Shaping a nanobody against a DUF5655 domain-containing protein

This site on a DUF5655 domain-containing protein from Bacillota mixes tyrosine rings with charged and small polar side chains, spread over strands and loops. The chemical problem is to cover that surface while compensating its polar groups for the water they lose.

Target sequence: MSERDNKLNIIEQFKILIKSIDKYDRHYYYLDLKNKKKPALIVMQLSHTGNGYINGSYVNTSAYKTTKAGDINIKNLTDAEIIQLIDEAIHNLT

Starting nanobody: EVQLVESGGGVVQPGGSLRLSCAASGFTLSDYDMSWVRQAPGKGPEWVSSIFPFGEDYLYADSVKGRFTISRDNSKNTLYLQMNSLRPEDTALYYCARDLDPFLDFAFDVSSQGTLVTVSS

Computed backbone of the complex, before any changes:
Amino acid sequence: MSERDNKLNIIEQFKILIKSIDKYDRHYYYLDLKNKKKPALIVMQLSHTGNGYINGSYVNTSAYKTTKAGDINIKNLTDAEIIQLIDEAIHNLT
Amino acid sequence: EVQLVESGGGVVQPGGSLRLSCAASGFTLSDYDMSWVRQAPGKGPEWVSSIFPFGEDYLYADSVKGRFTISRDNSKNTLYLQMNSLRPEDTALYYCARDLDPFLDFAFDVSSQGTLVTVSS
Repeated sequence: MSERDNKLNIIEQFKILIKSIDKYDRHYYYLDLKNKKKPALIVMQLSHTGNGYINGSYVNTSAYKTTKAGDINIKNLTDAEIIQLIDEAIHNLT
Repeated sequence: EVQLVESGGGVVQPGGSLRLSCAASGFTLSDYDMSWVRQAPGKGPEWVSSIFPFGEDYLYADSVKGRFTISRDNSKNTLYLQMNSLRPEDTALYYCARDLDPFLDFAFDVSSQGTLVTVSS
């Protein structure tokens, strides 16, 4: 099972999230906000190498290195860290 | 003005190598999904390879895996395609393109004019 497949399995335990896949086979996960016009993008650009990002706008990023845009690269995070960040993002938005 | 200018095409024998360059102006290459596309005579466009923002993420068509290498030099704002072990079926017009929408096929808003690569003995 690839690094990406592991991350897909973890993220997809969050049944509230809606998935999209782009033409480069990168996976995106959104939270539908019923009182908002746009869904919130939580996990983005999860590529076949296991590179991908959690949107730093919805979580506390102080313990993590971030991109210039403020997002957390998840490639080398543990399963527990990924779960905790996604859970935090969902709770902050709901 | 946004522009892509490619170079490096030519005629080579099977098994040979070529390196294509694609210099960008008017935008920063590393902020966008960038692709190499080829079009063989009498055929539609075929996606070859892409490189993504933020690091070393890239992807190849099955027909070129192990033979072609995409890369980017951010200091020169230039995209490269190193083509090794070339075959006659690699003969095509090669161009680079900026992908505007990764959810749509061939949604390139800027492309180069193309450089011809001919592989023949």

All structures and outcomes here are predictions from a structural model, plausible but untested by experiment. Residues are numbered sequentially along each chain, not by an antibody scheme. Every change is in the binder, and each mutant is built on and compared with the working design, the best so far.

Problem: Is D57T/A107E an upgrade?

Solution: No, a large predicted downgrade, with no reliable binding pose. Binder D57 normally hydrogen-bonds to target S47, T49 and N51, while binder A107 only grazes target K23. Threonine may be unable to maintain that network, but this mutant cannot separate the two changes.

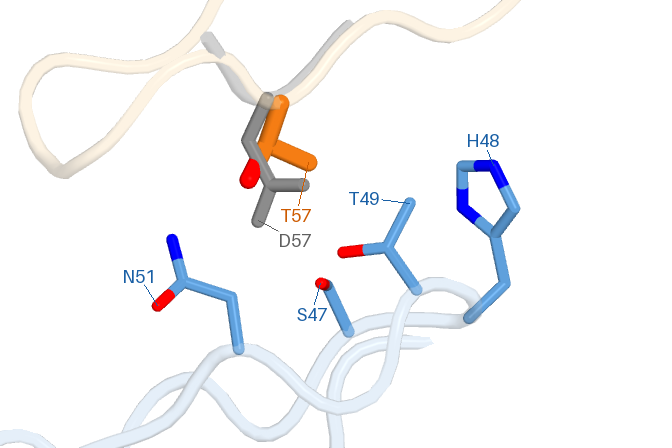
D57T overlaid on the earlier pose, with the old side chain gray, the new one orange, and target S47, H48, T49 and N51 blue. These views use one predicted model apiece and draw its polar contacts as dashes; the text counts only contacts that most of the models share.

Problem: Does D101E leave binding better or worse?

Solution: Far worse, by prediction, and the binder cannot be placed with confidence. Binder D101 hydrogen-bonds to target K23 through its backbone, which glutamate shares, so the contacts do not explain the loss.

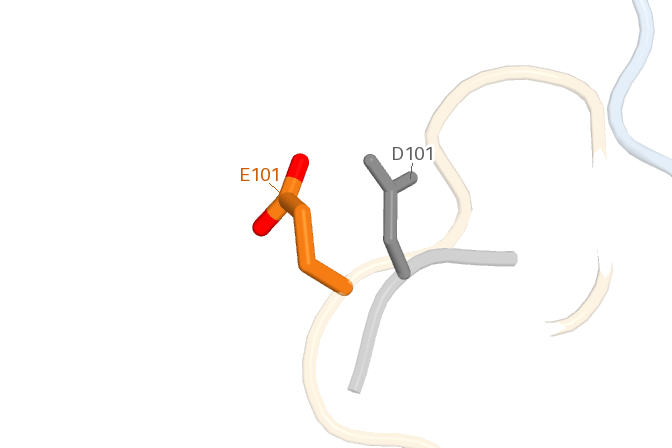
D101E overlaid on the earlier pose.

Problem: Is F54Y/G55S worth making?

Solution: Probably, yes; a gain in binding is predicted. Binder Y54 keeps the old ring's contact with target Y53 and reaches target T67, though its backbone hydrogen bond to Y53 goes. Binder S55 brushes target N51 and Y53, where glycine has no lasting contact. Binder W47 and D57 also gain packing against target Y24 and T49, respectively. Broader coverage may explain the gain, but neither change earns the credit alone. Both enter the working design.

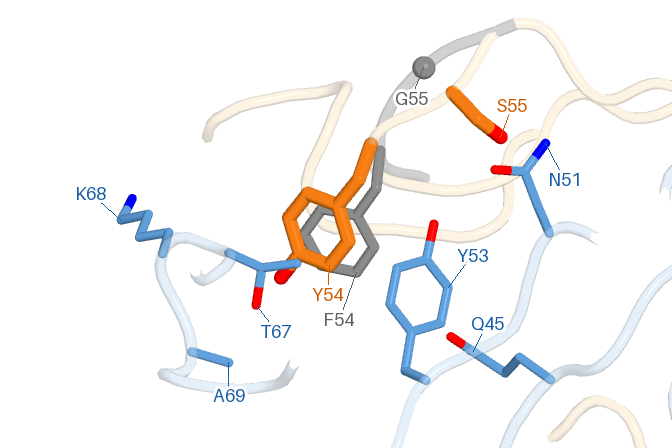
F54Y/G55S with target N51, Y53 and T67.

Problem: True or false: F52D/P102Q weakens binding.

Solution: True, predicted binding falls sharply, and no dependable pose emerges. In the working design, F52 rests against target Y24 and R26. Binder P102 lies against target D22 and Y24 and shares a backbone hydrogen bond with K23. Losing the aromatic face, proline's rigidity or both could be responsible.

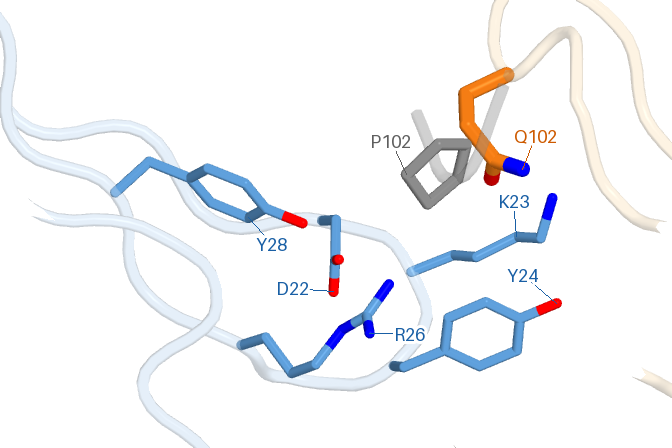
P102Q overlaid on the earlier pose, with target D22, K23 and Y24.

Problem: Is D99Y an upgrade?

Solution: No, a steep downgrade in the model, leaving the pose uncertain. Binder D99 forms a salt bridge with target K23, and both touches and hydrogen-bonds to target Y24. Tyrosine removes the charge and adds bulk, which probably disrupts this arrangement.

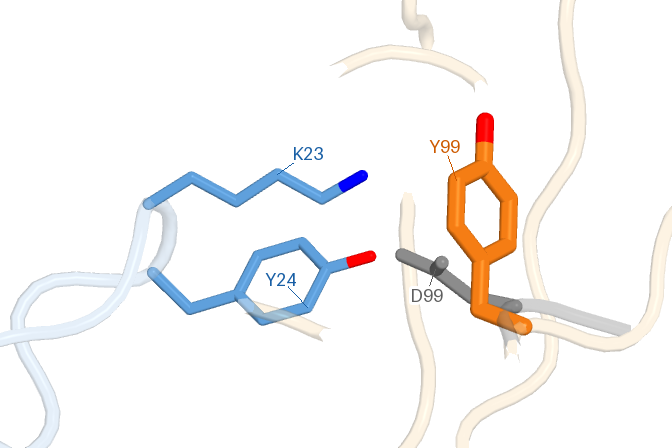
D99Y with target K23 and Y24.

Problem: Does F106Q leave binding better or worse?

Solution: Neither; predicted binding looks about equal. Either side chain only skims target K23, suggesting that the ring contributes little. Binder D101 loses its backbone hydrogen bond to K23 at no evident cost. The working design keeps F106.

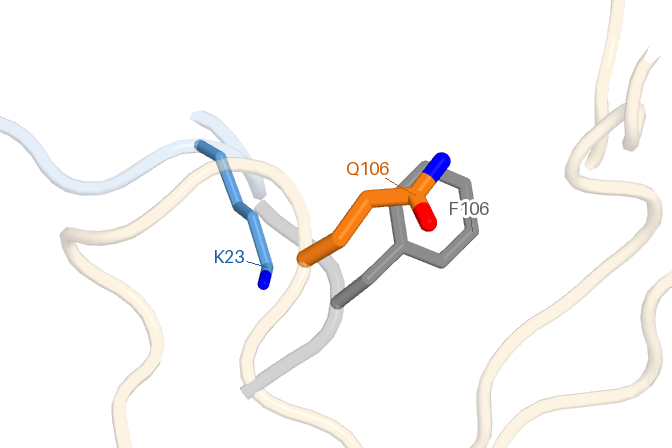
F106Q with target K23.

Problem: Is D33F worth making?

Solution: Probably not; binding is predicted to fall greatly, with no trustworthy pose. Binder D33 sits against target Y24 and forms a salt bridge with target R26. Phenylalanine cannot pair with that positive charge and may be too large.

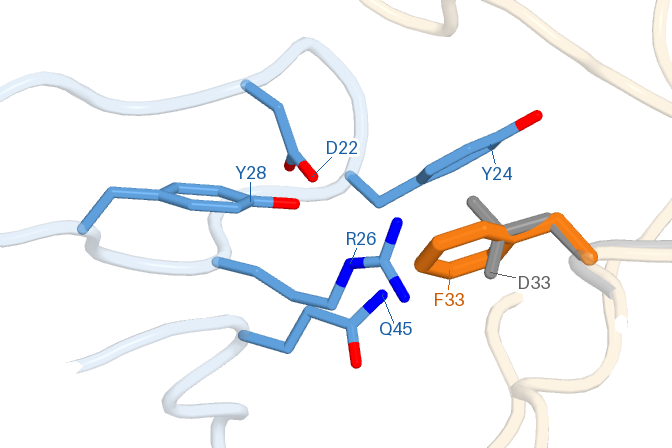
D33F overlaid on the earlier pose, with target Y24 and R26.

Problem: True or false: D105E weakens binding.

Solution: False; it is predicted to bind about as well. Both acids make only glancing contact with target K23, so the extra reach seems to add nothing. The working design keeps D105.

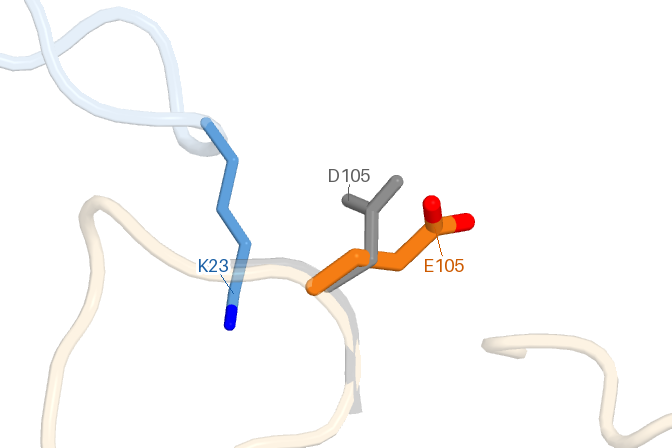
D105E with target K23.

Problem: Is D57I an upgrade?

Solution: No, a severe computed downgrade, without a credible pose. Isoleucine's side chain cannot accept the hydrogen bonds that binder D57 receives from target S47, T49 and N51. Made alone, this change supports the idea that the polar patch favors aspartate, as the earlier threonine mutant suggests.

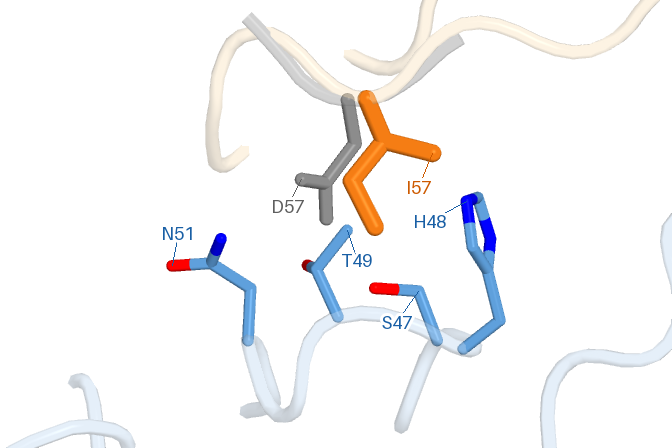
D57I overlaid on the earlier pose, with target S47, T49 and N51.

Problem: Does L100S leave binding better or worse?

Solution: Better, by prediction. Neither leucine nor serine holds a contact with the target, although binder S55 now settles against target N51. The benefit may be indirect, perhaps through loop shape, but the contacts do not show how it arises. L100S joins the working design.

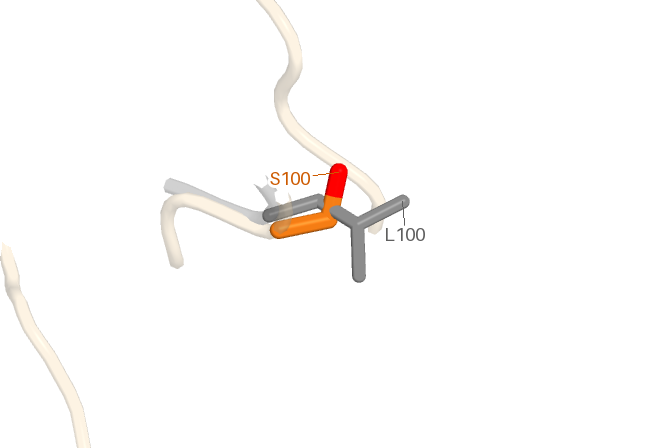
L100S in close-up.

Problem: Is F52Q worth making?

Solution: Probably not; a large drop in binding is expected. Glutamine finds a hydrogen bond to the backbone of target Q45 but gives up the ring's packing against target Y24 and R26. Nearby, binder Y54 loses its packing with target Y53, while target N51 loses packing from binder S55 and a hydrogen bond to binder D57. The ring seems to help seat its whole loop.

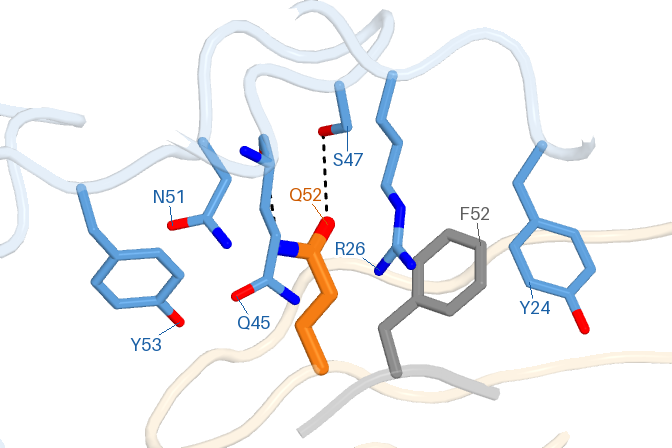
F52Q with target Y24, R26 and Q45.

Problem: True or false: D33W weakens binding.

Solution: True, modelled binding is much weaker, and the pose is unresolved. Like phenylalanine, tryptophan brings a large neutral ring beside target Y24 and removes the acid paired with target R26, probably with the same consequences.

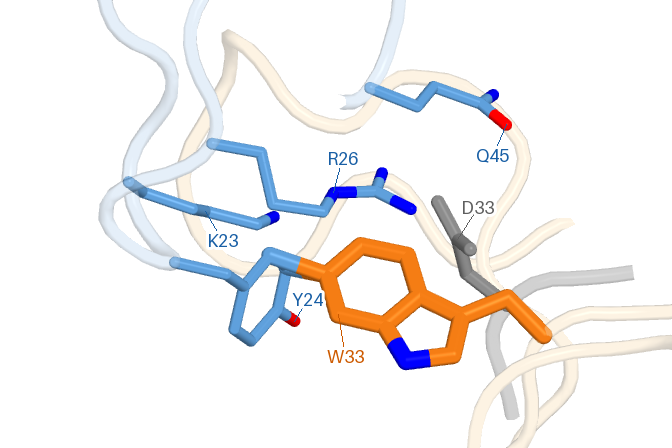
D33W with target Y24 and R26.

Problem: Is F52Y an upgrade?

Solution: No, a major predicted downgrade, with no convincing placement. Tyrosine adds only a hydroxyl to the ring that lies against target Y24 and R26. Together with the glutamine and aspartate mutants, this suggests a snug spot that tolerates added polarity poorly.

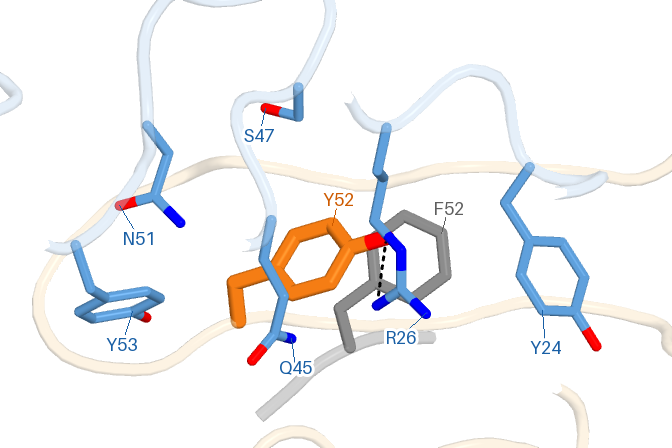
F52Y with target Y24, R26, Q45 and S47.

Problem: Does Y54K leave binding better or worse?

Solution: Far worse, in the model. Lysine still lies against target Y53 and gains a salt bridge with target D71, but no longer packs against target T67. Binder D31 also loses its salt bridge with target K68. The new charge pair apparently cannot repay these losses.

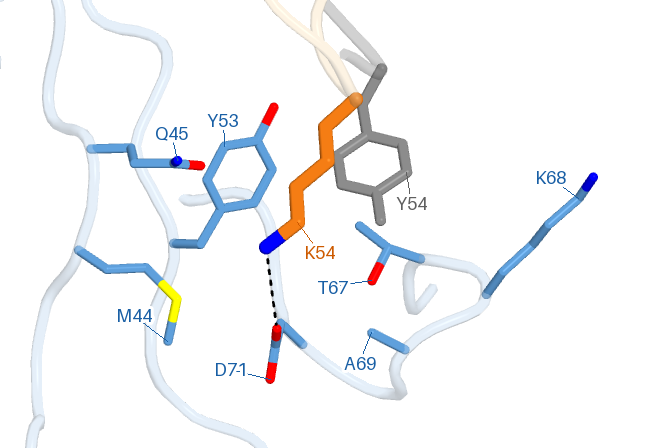
Y54K with target Y53, T67, K68 and D71.

Problem: Is Y54Q worth making?

Solution: Probably not; binding is predicted to fall. Glutamine keeps the packing with target T67 and loses that with target Y53, the reverse of lysine. Tyrosine may suit this position because it spans both.

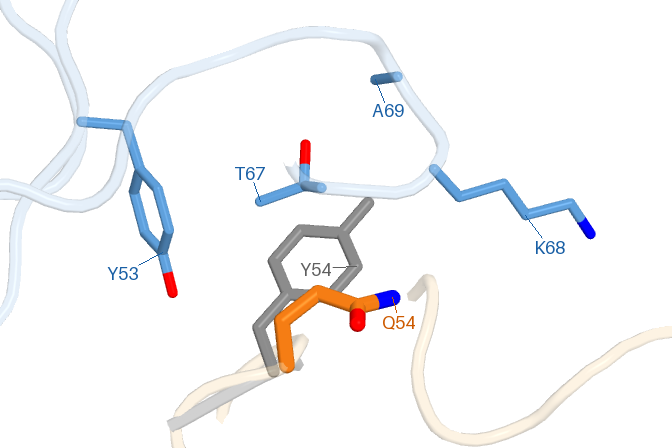
Y54Q with target Y53 and T67.

Problem: True or false: D33Q/D99V weakens binding.

Solution: True, far weaker binding is expected, and no clear pose remains. The changes remove the acids paired with target R26 and K23, both of which also touch target Y24. Their shares of the loss are unknown, but a poor result without bulky rings suggests that charge matters here.

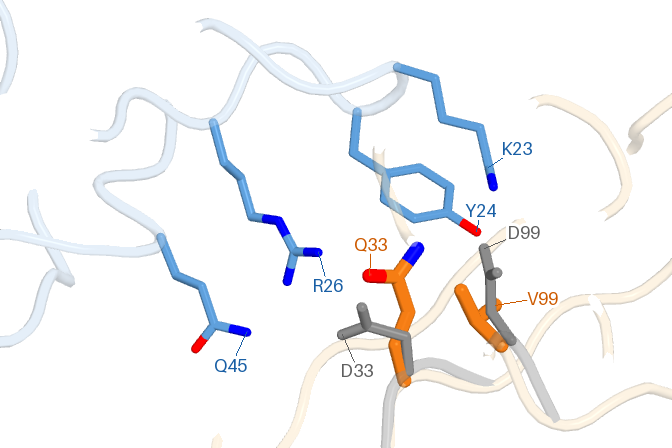
D33Q/D99V overlaid on the earlier pose, with target K23, Y24 and R26.

Problem: Is E56G an upgrade?

Solution: Yes, a predicted upgrade. Neither residue makes lasting contact with the target, but binder F52 gains packing against target S47. Glycine's backbone freedom may let the loop fit more closely, though the contacts cannot establish this. E56G joins the working design.

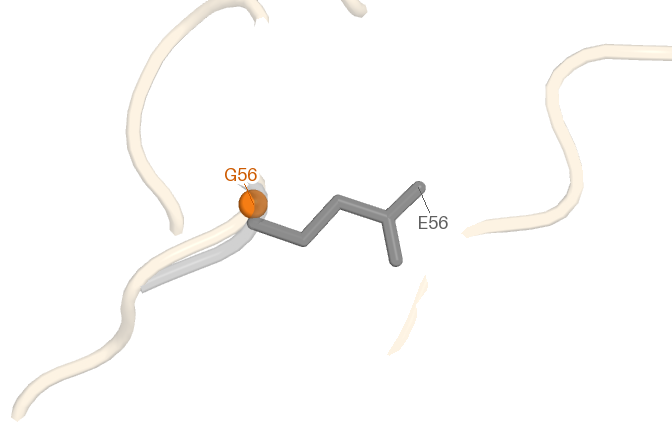
E56G in close-up.

The best design overall carries F54Y/G55S/E56G/L100S. It is predicted to bind far better than the start, and its interface is modelled with confidence.

Final sequence: EVQLVESGGGVVQPGGSLRLSCAASGFTLSDYDMSWVRQAPGKGPEWVSSIFPYSGDYLYADSVKGRFTISRDNSKNTLYLQMNSLRPEDTALYYCARDSDPFLDFAFDVSSQGTLVTVSS

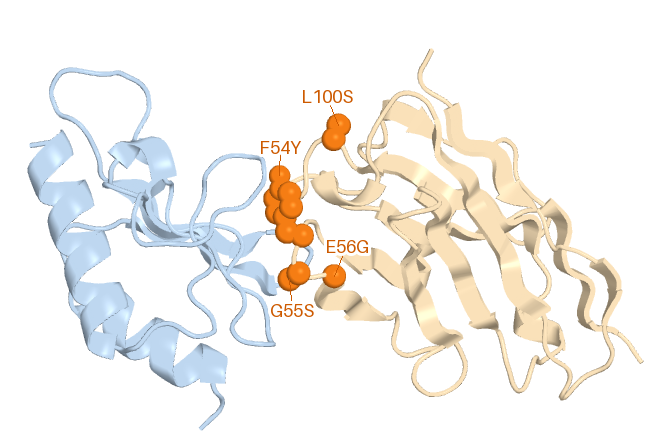
The final complex, with the target pale blue, the binder pale orange and side chains that differ from the start as orange spheres.

The predictions favor a binder that surrounds target Y24 and answers the nearby positive charges with short acids: binder D33 for target R26, and binder D99 for target K23. They also favor aspartate at binder position 57, for hydrogen bonds to target S47, T49 and N51. For packing, they prefer phenylalanine at binder 52 and tyrosine at binder 54, the latter spanning target Y53 and T67.

Binder residues 101 to 104 complete the modelled interface, with backbone hydrogen bonds to target K23 and with F103, never varied, against target S20, I21, D22 and Y28. Small residues are favored at binder 56 and 100, apparently for indirect reasons, while binder 105 and 106 tolerate the changes tried. The predictions argue against replacing the three anchoring aspartates with neutral or bulky side chains, lengthening binder D101, adding polarity at binder 52, or trading the ring at binder 54 for a flexible chain.